The starting design was a nanobody of 120 residues, modelled against a YqcC family protein from Shewanella.

Target: MPFLATEKLLLALEVELKALGMWSTTAPDEAALTSQVPFACDSMAFEAWLQFILLPKMRLLIEAQMPLPSSIATAPMAEHVWGEAPTYRNLITLLRALDELLTKQAR

Starting design: QVQLQESGGGSVQAGGSLRLSCVASGSTSSRFDYDWYRQAPGKQRELVAGIDSGGSTNYGDFVKGRFTISRDNAKNTVYLQMDSLKPEDTAVYYCAADILRLPSFPFKYWGHGTQVTVSS

Predicted starting complex, target first:
């Protein structure tokens, strides 16, 4: 199970979000946190979903030594939201690496 | 990493009892939420019982007090005590584990299941 490699990618994602000015000090409200649509796209920005849903969930799975999800598809969503803008290239590259790592870890 | 291993299934006469166990090996976390689900042939998988990390329990309507879920955090084990078994309880019973339930990122880990057969 690639816990260490996943952990490093999660840290790199956090660092990149902060470098881009996309890291918020204000959490989404309870309605947004309980959204049932993919990526909570009805109630929060994708970078907020990364910060407040993806990172905390993935870190807790790792701490608990749970198997990790094999498919999240974060890179397709990032490409949809941010397109080919050079500003977001590093962030999209990290998300693609995360998706690929999780898919490869499948039994 | 965590593995879920169910045990305690088997054949029993109607009116009898079985105790299912599910061991979550490979982790020391007590923060798991556990569920038991069952699936009979030709039917959809249905919730039997759940127990959260705080010990709060819930049951499917069909249980009607016959089954009891419990957990032993020192052993990373969840139990399902099944009493007053009926032939309609015949199914494969699955243990499932989750941590930090967030609906826009759902993820449960499932065991392989254990067969329960109740003869009339």
């Amino acid at each position: 199970m690639p816990f260490l490699a996943t952990e490093k990618l999660l840290l790199a994602l956090e660092v990149e979000l902060k470098a881009l000015g996309m890291w918020s000090t204000t959490a989404p409200d309870e309605a947004a946190l309980t959204s049932q649509v993919p990526f909570a796209c009805d109630s929060m920005a994708f970078e907020a979903w990364l910060q407040f849903i993806l990172l905390p969930k993935m870190r807790l799975l790792i701490e608990a030594q749970m198997p990790l999800p094999s498919s999240i598809a974060t890179a397709p969503m990032a490409e949809h939201v941010w397109g080919e803008a050079p500003t977001y290239r590093n962030l999209i590259t990290l998300l693609r690496a995360l998706d690929e790592l999780l898919t490869k870890q499948a039994r | 990493q965590v593995q879920l291993q169910e045990s305690g299934g088997g054949s029993v006469q109607a009116g009898g009892s079985l105790r299912l166990s599910c061991v979550a090996s490979g982790s020391t976390s007590s923060r798991f939420d556990y569920d038991w689900y069952r699936q009979a042939p030709g039917k959809q998988r249905e919730l039997v019982a759940g127990i959260d990390s705080g010990g709060s329990t819930n049951y499917g309507d069909f249980v009607k007090g016959r089954f009891t879920i419990s957990r032993d955090n020192a052993k990373n084990t969840v139990y399902l005590q099944m009493d007053s078994l009926k032939p309609e309880d015949t199914a494969v019973y699955y243990c499932a584990a989750d941590i930090l339930r967030l609906p826009s990122f759902p993820f449960k880990y499932w065991g392989h299941g254990t067969q329960v057969t109740v003869s009339s």

Structures and binding outcomes alike were predicted by computation, and none was measured. Numbering runs sequentially along each chain, with no antibody scheme.

The binder's CDR3 lay across a helical stretch of the target and the loops beside it. Its F105 sat among the target's W49, I53, L54, K57, M58, P69 and I72, while S104 hydrogen-bonded to the target's S35 backbone and to W49. The target's K57 made a salt bridge with binder D98 and hydrogen bonds with the backbone of I99 and L100. From CDR1, R31 paired with target E63, and F32 rested against target A64 and M66.

Each step placed mutations in the incumbent, the best design up to that point, and was judged against it.

In step 1, P to S at position 103 with F to Y at position 107 improved predicted binding. S103 gave up proline's contact with target T34 but hydrogen-bonded to Q36. Y107 stayed against target L61, P67 and P69, traded L68 for K57 and M66, and added a hydrogen bond to the P67 backbone, which phenylalanine's side chain cannot make. Either new bond may have helped, and both mutations were kept.

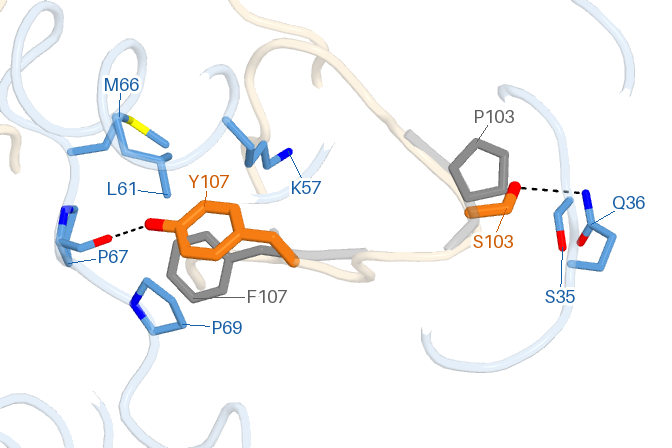
F to Y at 107 and P to S at 103 near target Q36, L61 and P67, with old side chains gray, new ones orange and target residues blue. In every panel, a dashed line is a polar contact in that particular model; only those that persist from model to model count as bonds in the text.

In step 2, K to A at position 108 and Y to L at position 109 made for a better predicted binder. Position 108 had no lasting target contact in either form. L109 kept tyrosine's contact with target P67 and added M66, so a branched aliphatic side chain plausibly suited this nonpolar loop. The pair was carried forward.

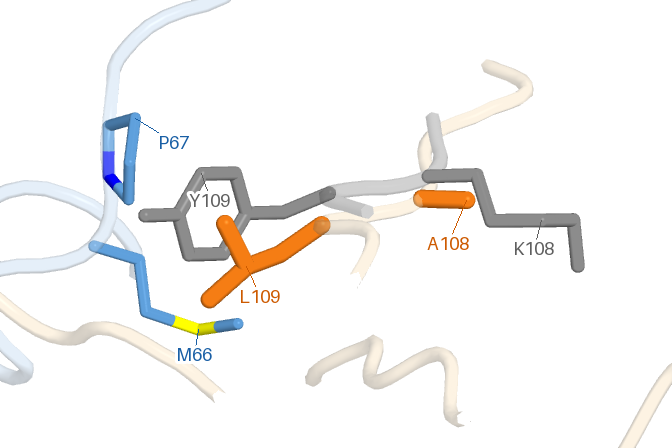
Y to L at 109 and K to A at 108, with target M66 and P67.

Following S to F at position 104 and F to Y at position 105 in step 3, the complex showed greatly impaired predicted binding. No reliable pose emerged, so the incumbent stayed. Phenylalanine lacks the hydroxyl of S104, while tyrosine would bring one into the largely nonpolar surroundings of F105. Either could have been costly.

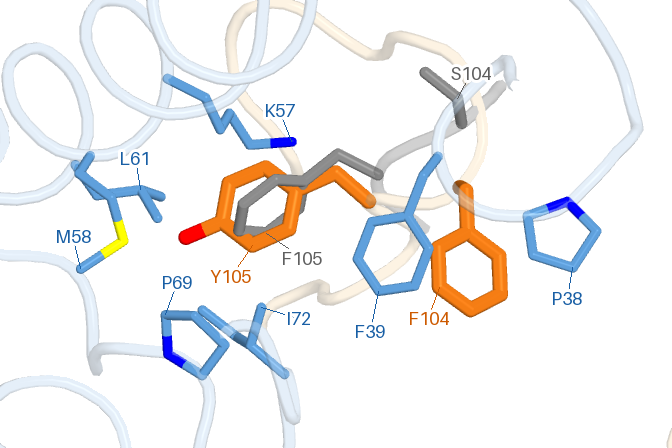
F to Y at 105 and S to F at 104, with target F39, M58, P69 and I72.

In step 4, L to Y at position 102 with S to G at position 103 appeared to boost binding in the model. Y102 lay against target I53 and K57, as leucine had in the incumbent. G103 only grazed target S35 and Q36, but the neighboring S104 gained contact with target F39. Glycine's flexibility may have let the loop settle, though its share cannot be separated from tyrosine's. This variant became the incumbent.

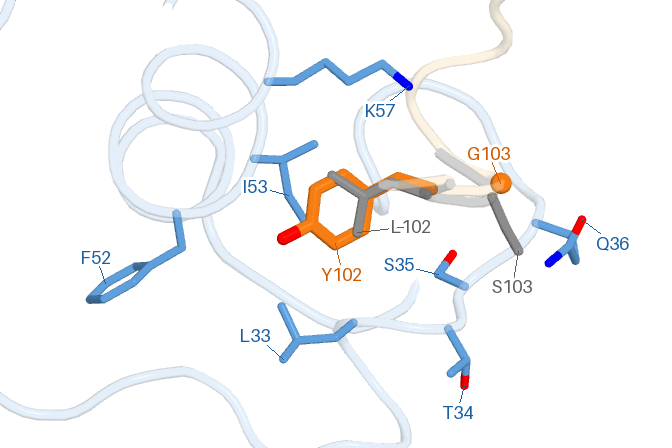
L to Y at 102 and S to G at 103, with target S35, Q36, I53 and K57.

Step 5 put D to E at position 98 and G to Q at position 103 on the binder: predicted binding was far down, and the pair was dropped. The model could not place the binder with confidence. Glutamate keeps the charge but is longer, so it may have fitted the salt bridge with target K57 poorly.

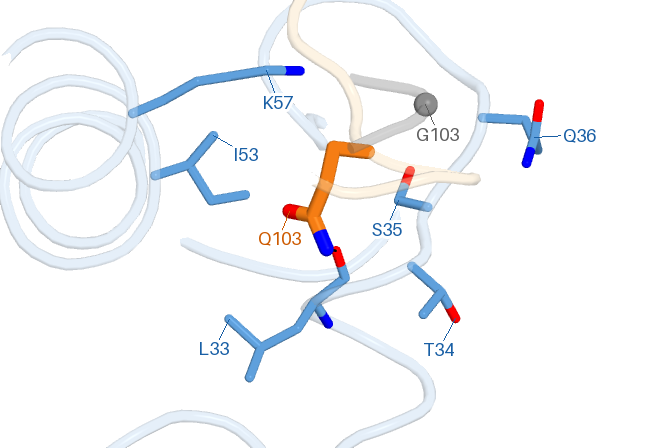
G to Q at 103, with target T34, S35 and Q36.

The step 6 variant, R to K at position 31 with S to F at position 104, was predicted to underperform the incumbent badly. Again the pose was uncertain. Lysine could in principle still pair with target E63, which casts suspicion on the phenylalanine shared with step 3, although it was not tested alone.

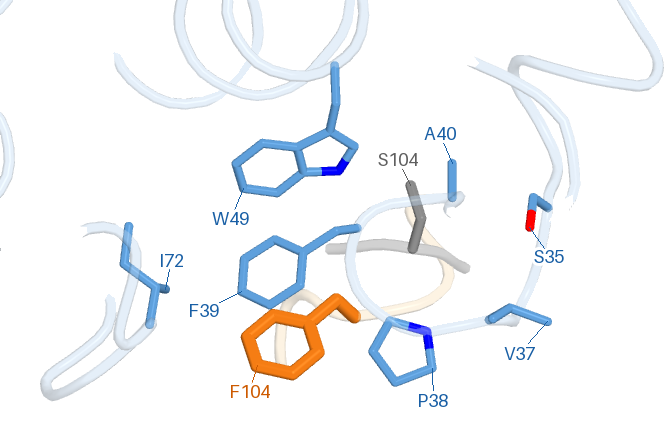
S to F at 104, with target S35, F39, A40 and W49.

In step 7, F to L at position 32 with S to R at position 104 sharply weakened predicted binding and was discarded. L32 still touched target M66. R104 kept the backbone bond to target S35 but lay against Q36 and V37, losing F39, A40 and the W49 hydrogen bond. Binder Y102 also left target K57 and gained L33. Arginine was probably too long for serine's niche.

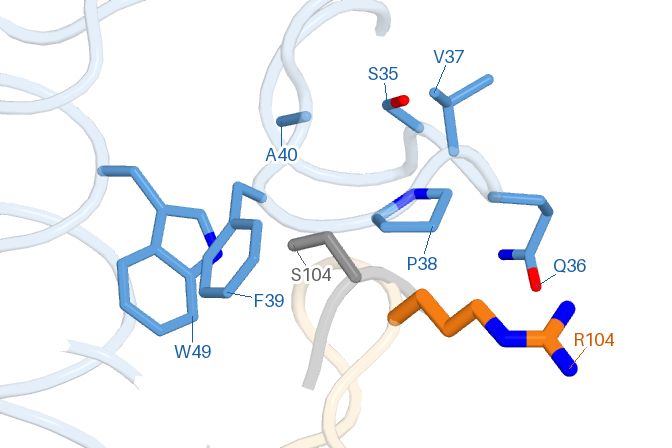
S to R at 104, with target Q36, V37, F39 and W49.

In step 8, I to V at position 99 and Y to L at position 102 made for a much worse predicted binder, also set aside. V99 kept its backbone bond to target K57 but lost L60 and M66. The pose shifted, taking L102 to target W49, P69 and I72. Leucine had served at 102 earlier, so the shortened side chain at 99 is a reasonable suspect.

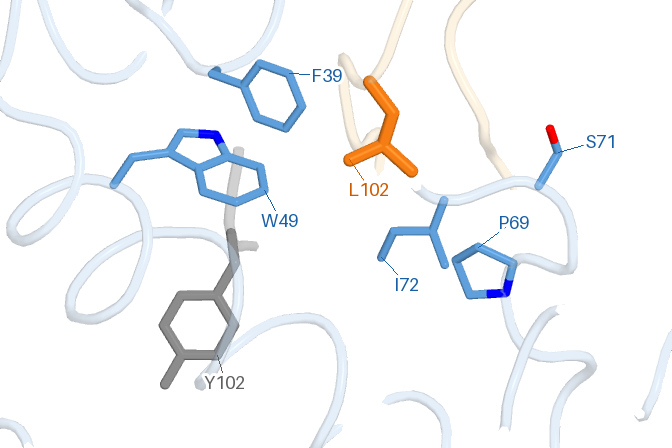
Y to L at 102, with the old binder laid onto the new pose, near target W49, P69 and I72.

Following G to Y at position 103 and S to F at position 104 in step 9, modelled binding was severely impaired, and the incumbent held. Y103 met target L33, while F104 touched only Q36, giving up all of serine's contacts. Binder L100 and Y102 both lost interactions with target K57. Adjacent bulky rings seem to have displaced this part of the loop.

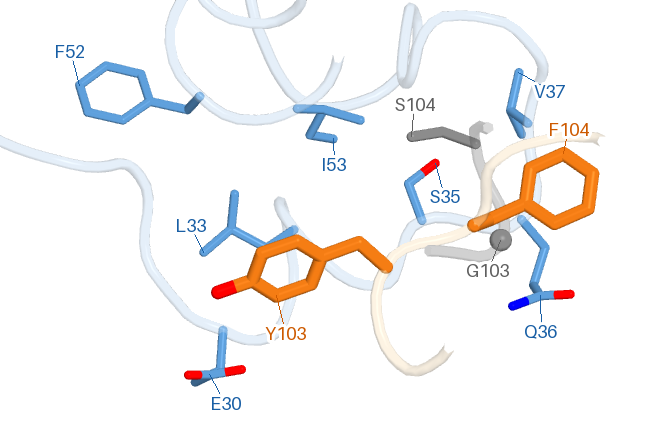
S to F at 104 and G to Y at 103, with target L33, Q36 and I53.

In step 10, Y to L at position 102 with Y to N at position 107 appeared to compromise predicted binding heavily and was not kept. L102 retained target I53 but lost K57. N107 made no stable contact where tyrosine had spanned target K57, L61, M66, P67 and P69. A short amide probably could not replace a ring on that broad surface.

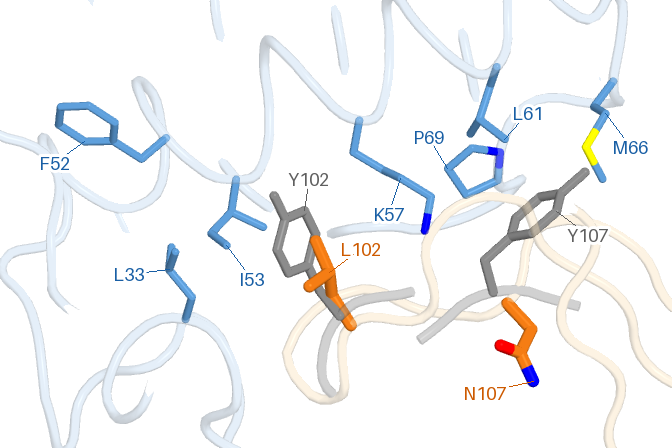
Y to N at 107 and Y to L at 102, with target I53, K57, L61 and M66.

Step 11 brought F to L at position 105 and L to F at position 109: predicted binding fell far below the incumbent's. F109 added target L61 to M66 and P67, but the pose shifted and L105 lost its hold on the target altogether. Binder I99 also lost its backbone bond to target K57. A local gain evidently did not offset the disrupted core.

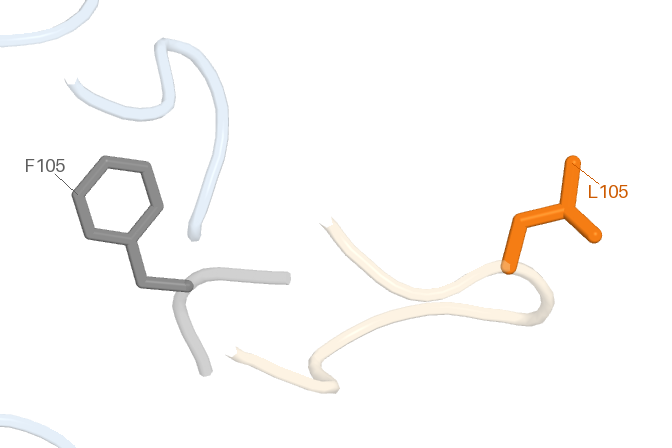
F to L at 105, with the old binder laid onto the new pose and no target residue near enough to draw.

The step 12 variant, L to I at position 100 with S to R at position 104, fell well short of the incumbent in predicted binding. It gave no dependable structure. Isoleucine branches closer to the backbone and might have disturbed L100's fit against target P56, K57 and L60, but arginine at 104 was already suspect from step 7.

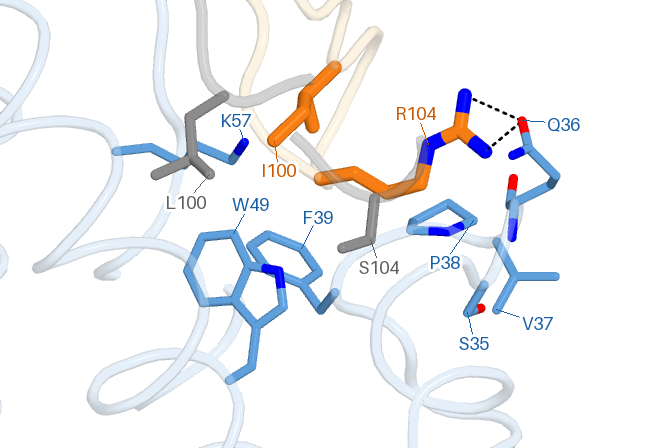
S to R at 104 and L to I at 100, with target S35, F39, W49 and K57.

In step 13, F to M at position 32 with D to L at position 98 greatly weakened predicted binding and was rejected. The binder's placement was unresolved. Leucine cannot form a salt bridge with target K57, a plausible cause, although the ring against target M66 was removed too.

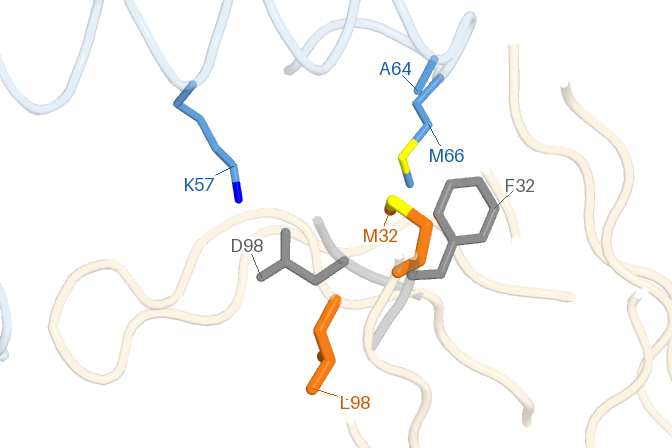
F to M at 32 and D to L at 98, with the variant laid onto the earlier pose, near target K57, A64 and M66.

In step 14, G to P at position 103 and F to L at position 105 made for an essentially unchanged predicted binder, so the incumbent remained. P103 touched target T34 and Q36. L105 held target W49, I53, L54 and K57 while losing M58, P69 and I72. Leucine could therefore occupy this site, suggesting that the loss in step 11 depended on the accompanying F109.

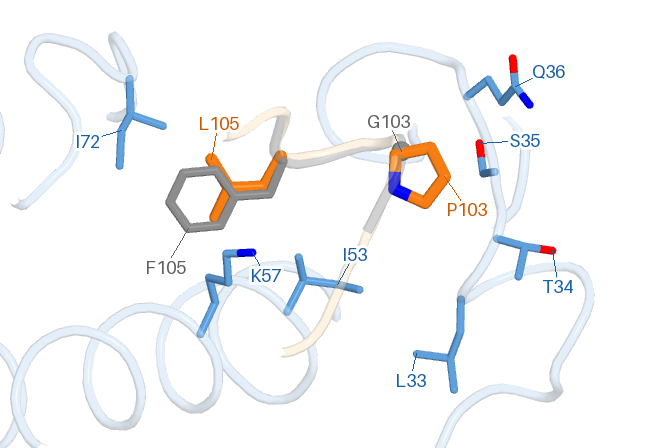
F to L at 105 and G to P at 103, with target T34, Q36, I53 and K57.

Following F to I at position 32 and L to R at position 109 in step 15, predicted binding was much impaired, with no trustworthy pose. Both original residues had touched target M66, and arginine would put a charge beside that nonpolar side chain. This may explain the loss, and neither mutation was kept.

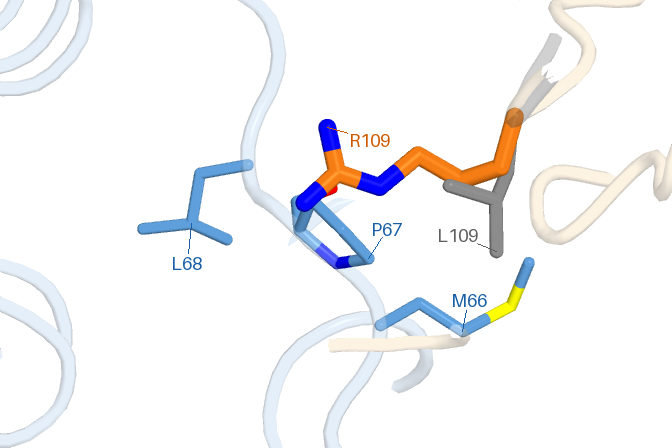
L to R at 109, with the variant laid onto the earlier pose, near target M66, P67 and L68.

In step 16, G to E at position 26 with F to L at position 32 appeared to compromise modelled binding and was dropped. E26 just brushed target Q65, L32 still met M66, and binder T28 gained target A64. These contacts do not explain the decline.

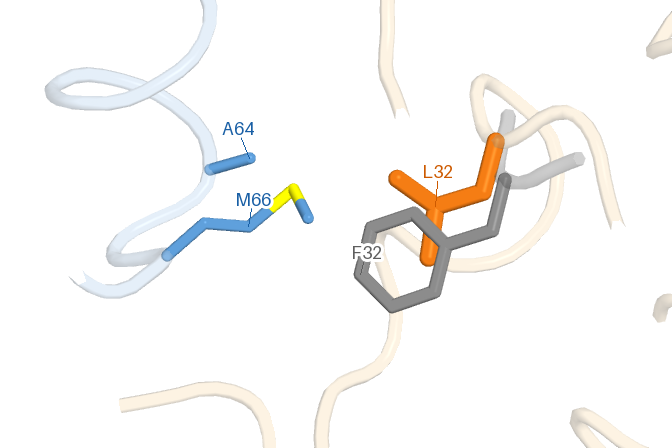
F to L at 32, with target A64 and M66.

Step 17 made Y to F at position 34 and S to G at position 104: predicted binding was far down against the incumbent. Binder position 34 had no persistent target contact either way. G104 made backbone hydrogen bonds to target S35, F39 and W49, but no longer nestled against F39 and A40. Losing serine's side chain may have mattered, as may an indirect effect from position 34.

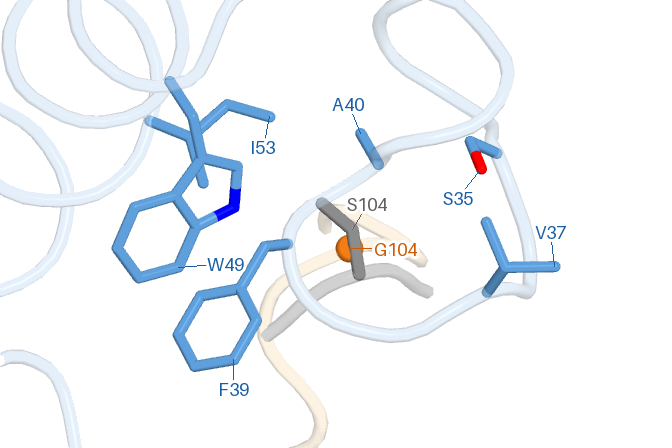
S to G at 104, with target S35, F39, A40 and W49.

The step 18 variant, F to Y at position 105 with Y to V at position 107, was predicted to underperform the incumbent by a wide margin. No convincing pose was found. As in step 3, a hydroxyl may have been unwelcome at 105, and valine offers neither the reach of Y107 nor its hydrogen bond to target P67.

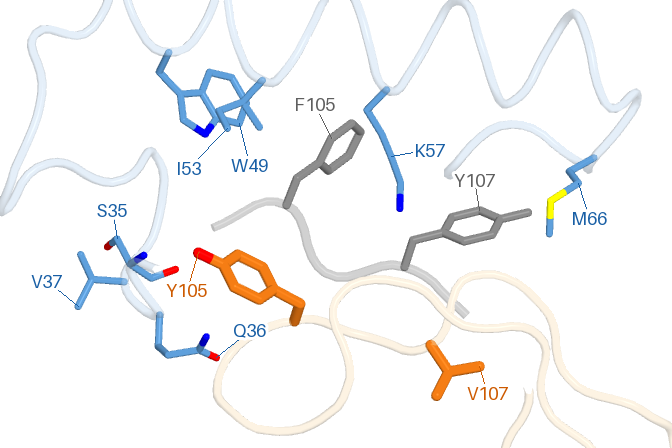
F to Y at 105 and Y to V at 107, with the variant laid onto the earlier pose, near target W49, I53, K57 and M66.

In step 19, Y to I at position 102 with S to N at position 104 strongly weakened predicted binding and was discarded. Neither new residue kept a consistent target contact, and binder L100 lost target P56 while Y107 lost K57. In this pairing, even a modest polar side chain did not stand in for serine.

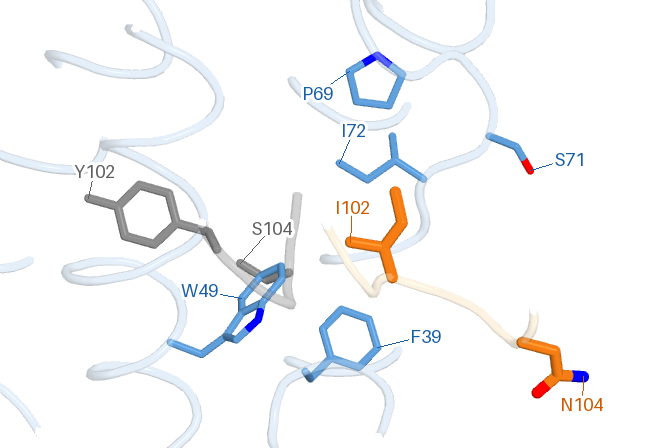
S to N at 104 and Y to I at 102, with the old binder laid onto the new pose, near target F39, W49 and P69.

The best design overall came from step 4, carrying Y102, G103, Y107, A108 and L109. It had a confidently modelled interface and was predicted to bind far better than the start.

Final design: QVQLQESGGGSVQAGGSLRLSCVASGSTSSRFDYDWYRQAPGKQRELVAGIDSGGSTNYGDFVKGRFTISRDNAKNTVYLQMDSLKPEDTAVYYCAADILRYGSFPYALWGHGTQVTVSS

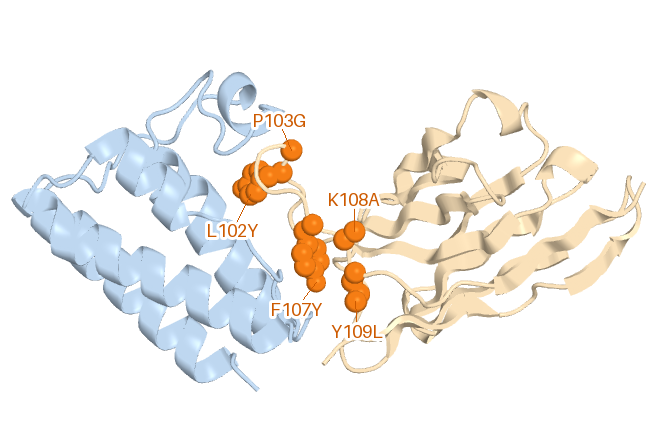
The whole final complex, with the target pale blue, the binder pale orange and side chains that differ from the start as orange spheres.

The predictions favor a binder whose CDR3 covers the target's nonpolar surface while satisfying its K57. That means aspartate at binder position 98 for the salt bridge, with I99 and L100 offering backbone hydrogen bonds and aliphatic bulk against target L60. Position 105 wants a hydrophobic side chain, with phenylalanine reaching furthest and leucine tolerated in one pairing. Tyrosine at 107 and leucine at 109 suit the target's M66 and P67 loop, and tyrosine at 102 suits its I53 and K57. In CDR1, the favored design kept R31 for target E63 and F32 for M66.

Position 104 appears to need serine, small and able to hydrogen-bond, since every variant replacing it fared far worse. Position 103 was more permissive, accommodating glycine, serine or proline. The predictions argue against bulk at 103 and 104, a hydroxyl at 105, a small residue at 107, a positive charge at 109 and changes to D98. Because mutations always came in pairs, each of these preferences remains an inference.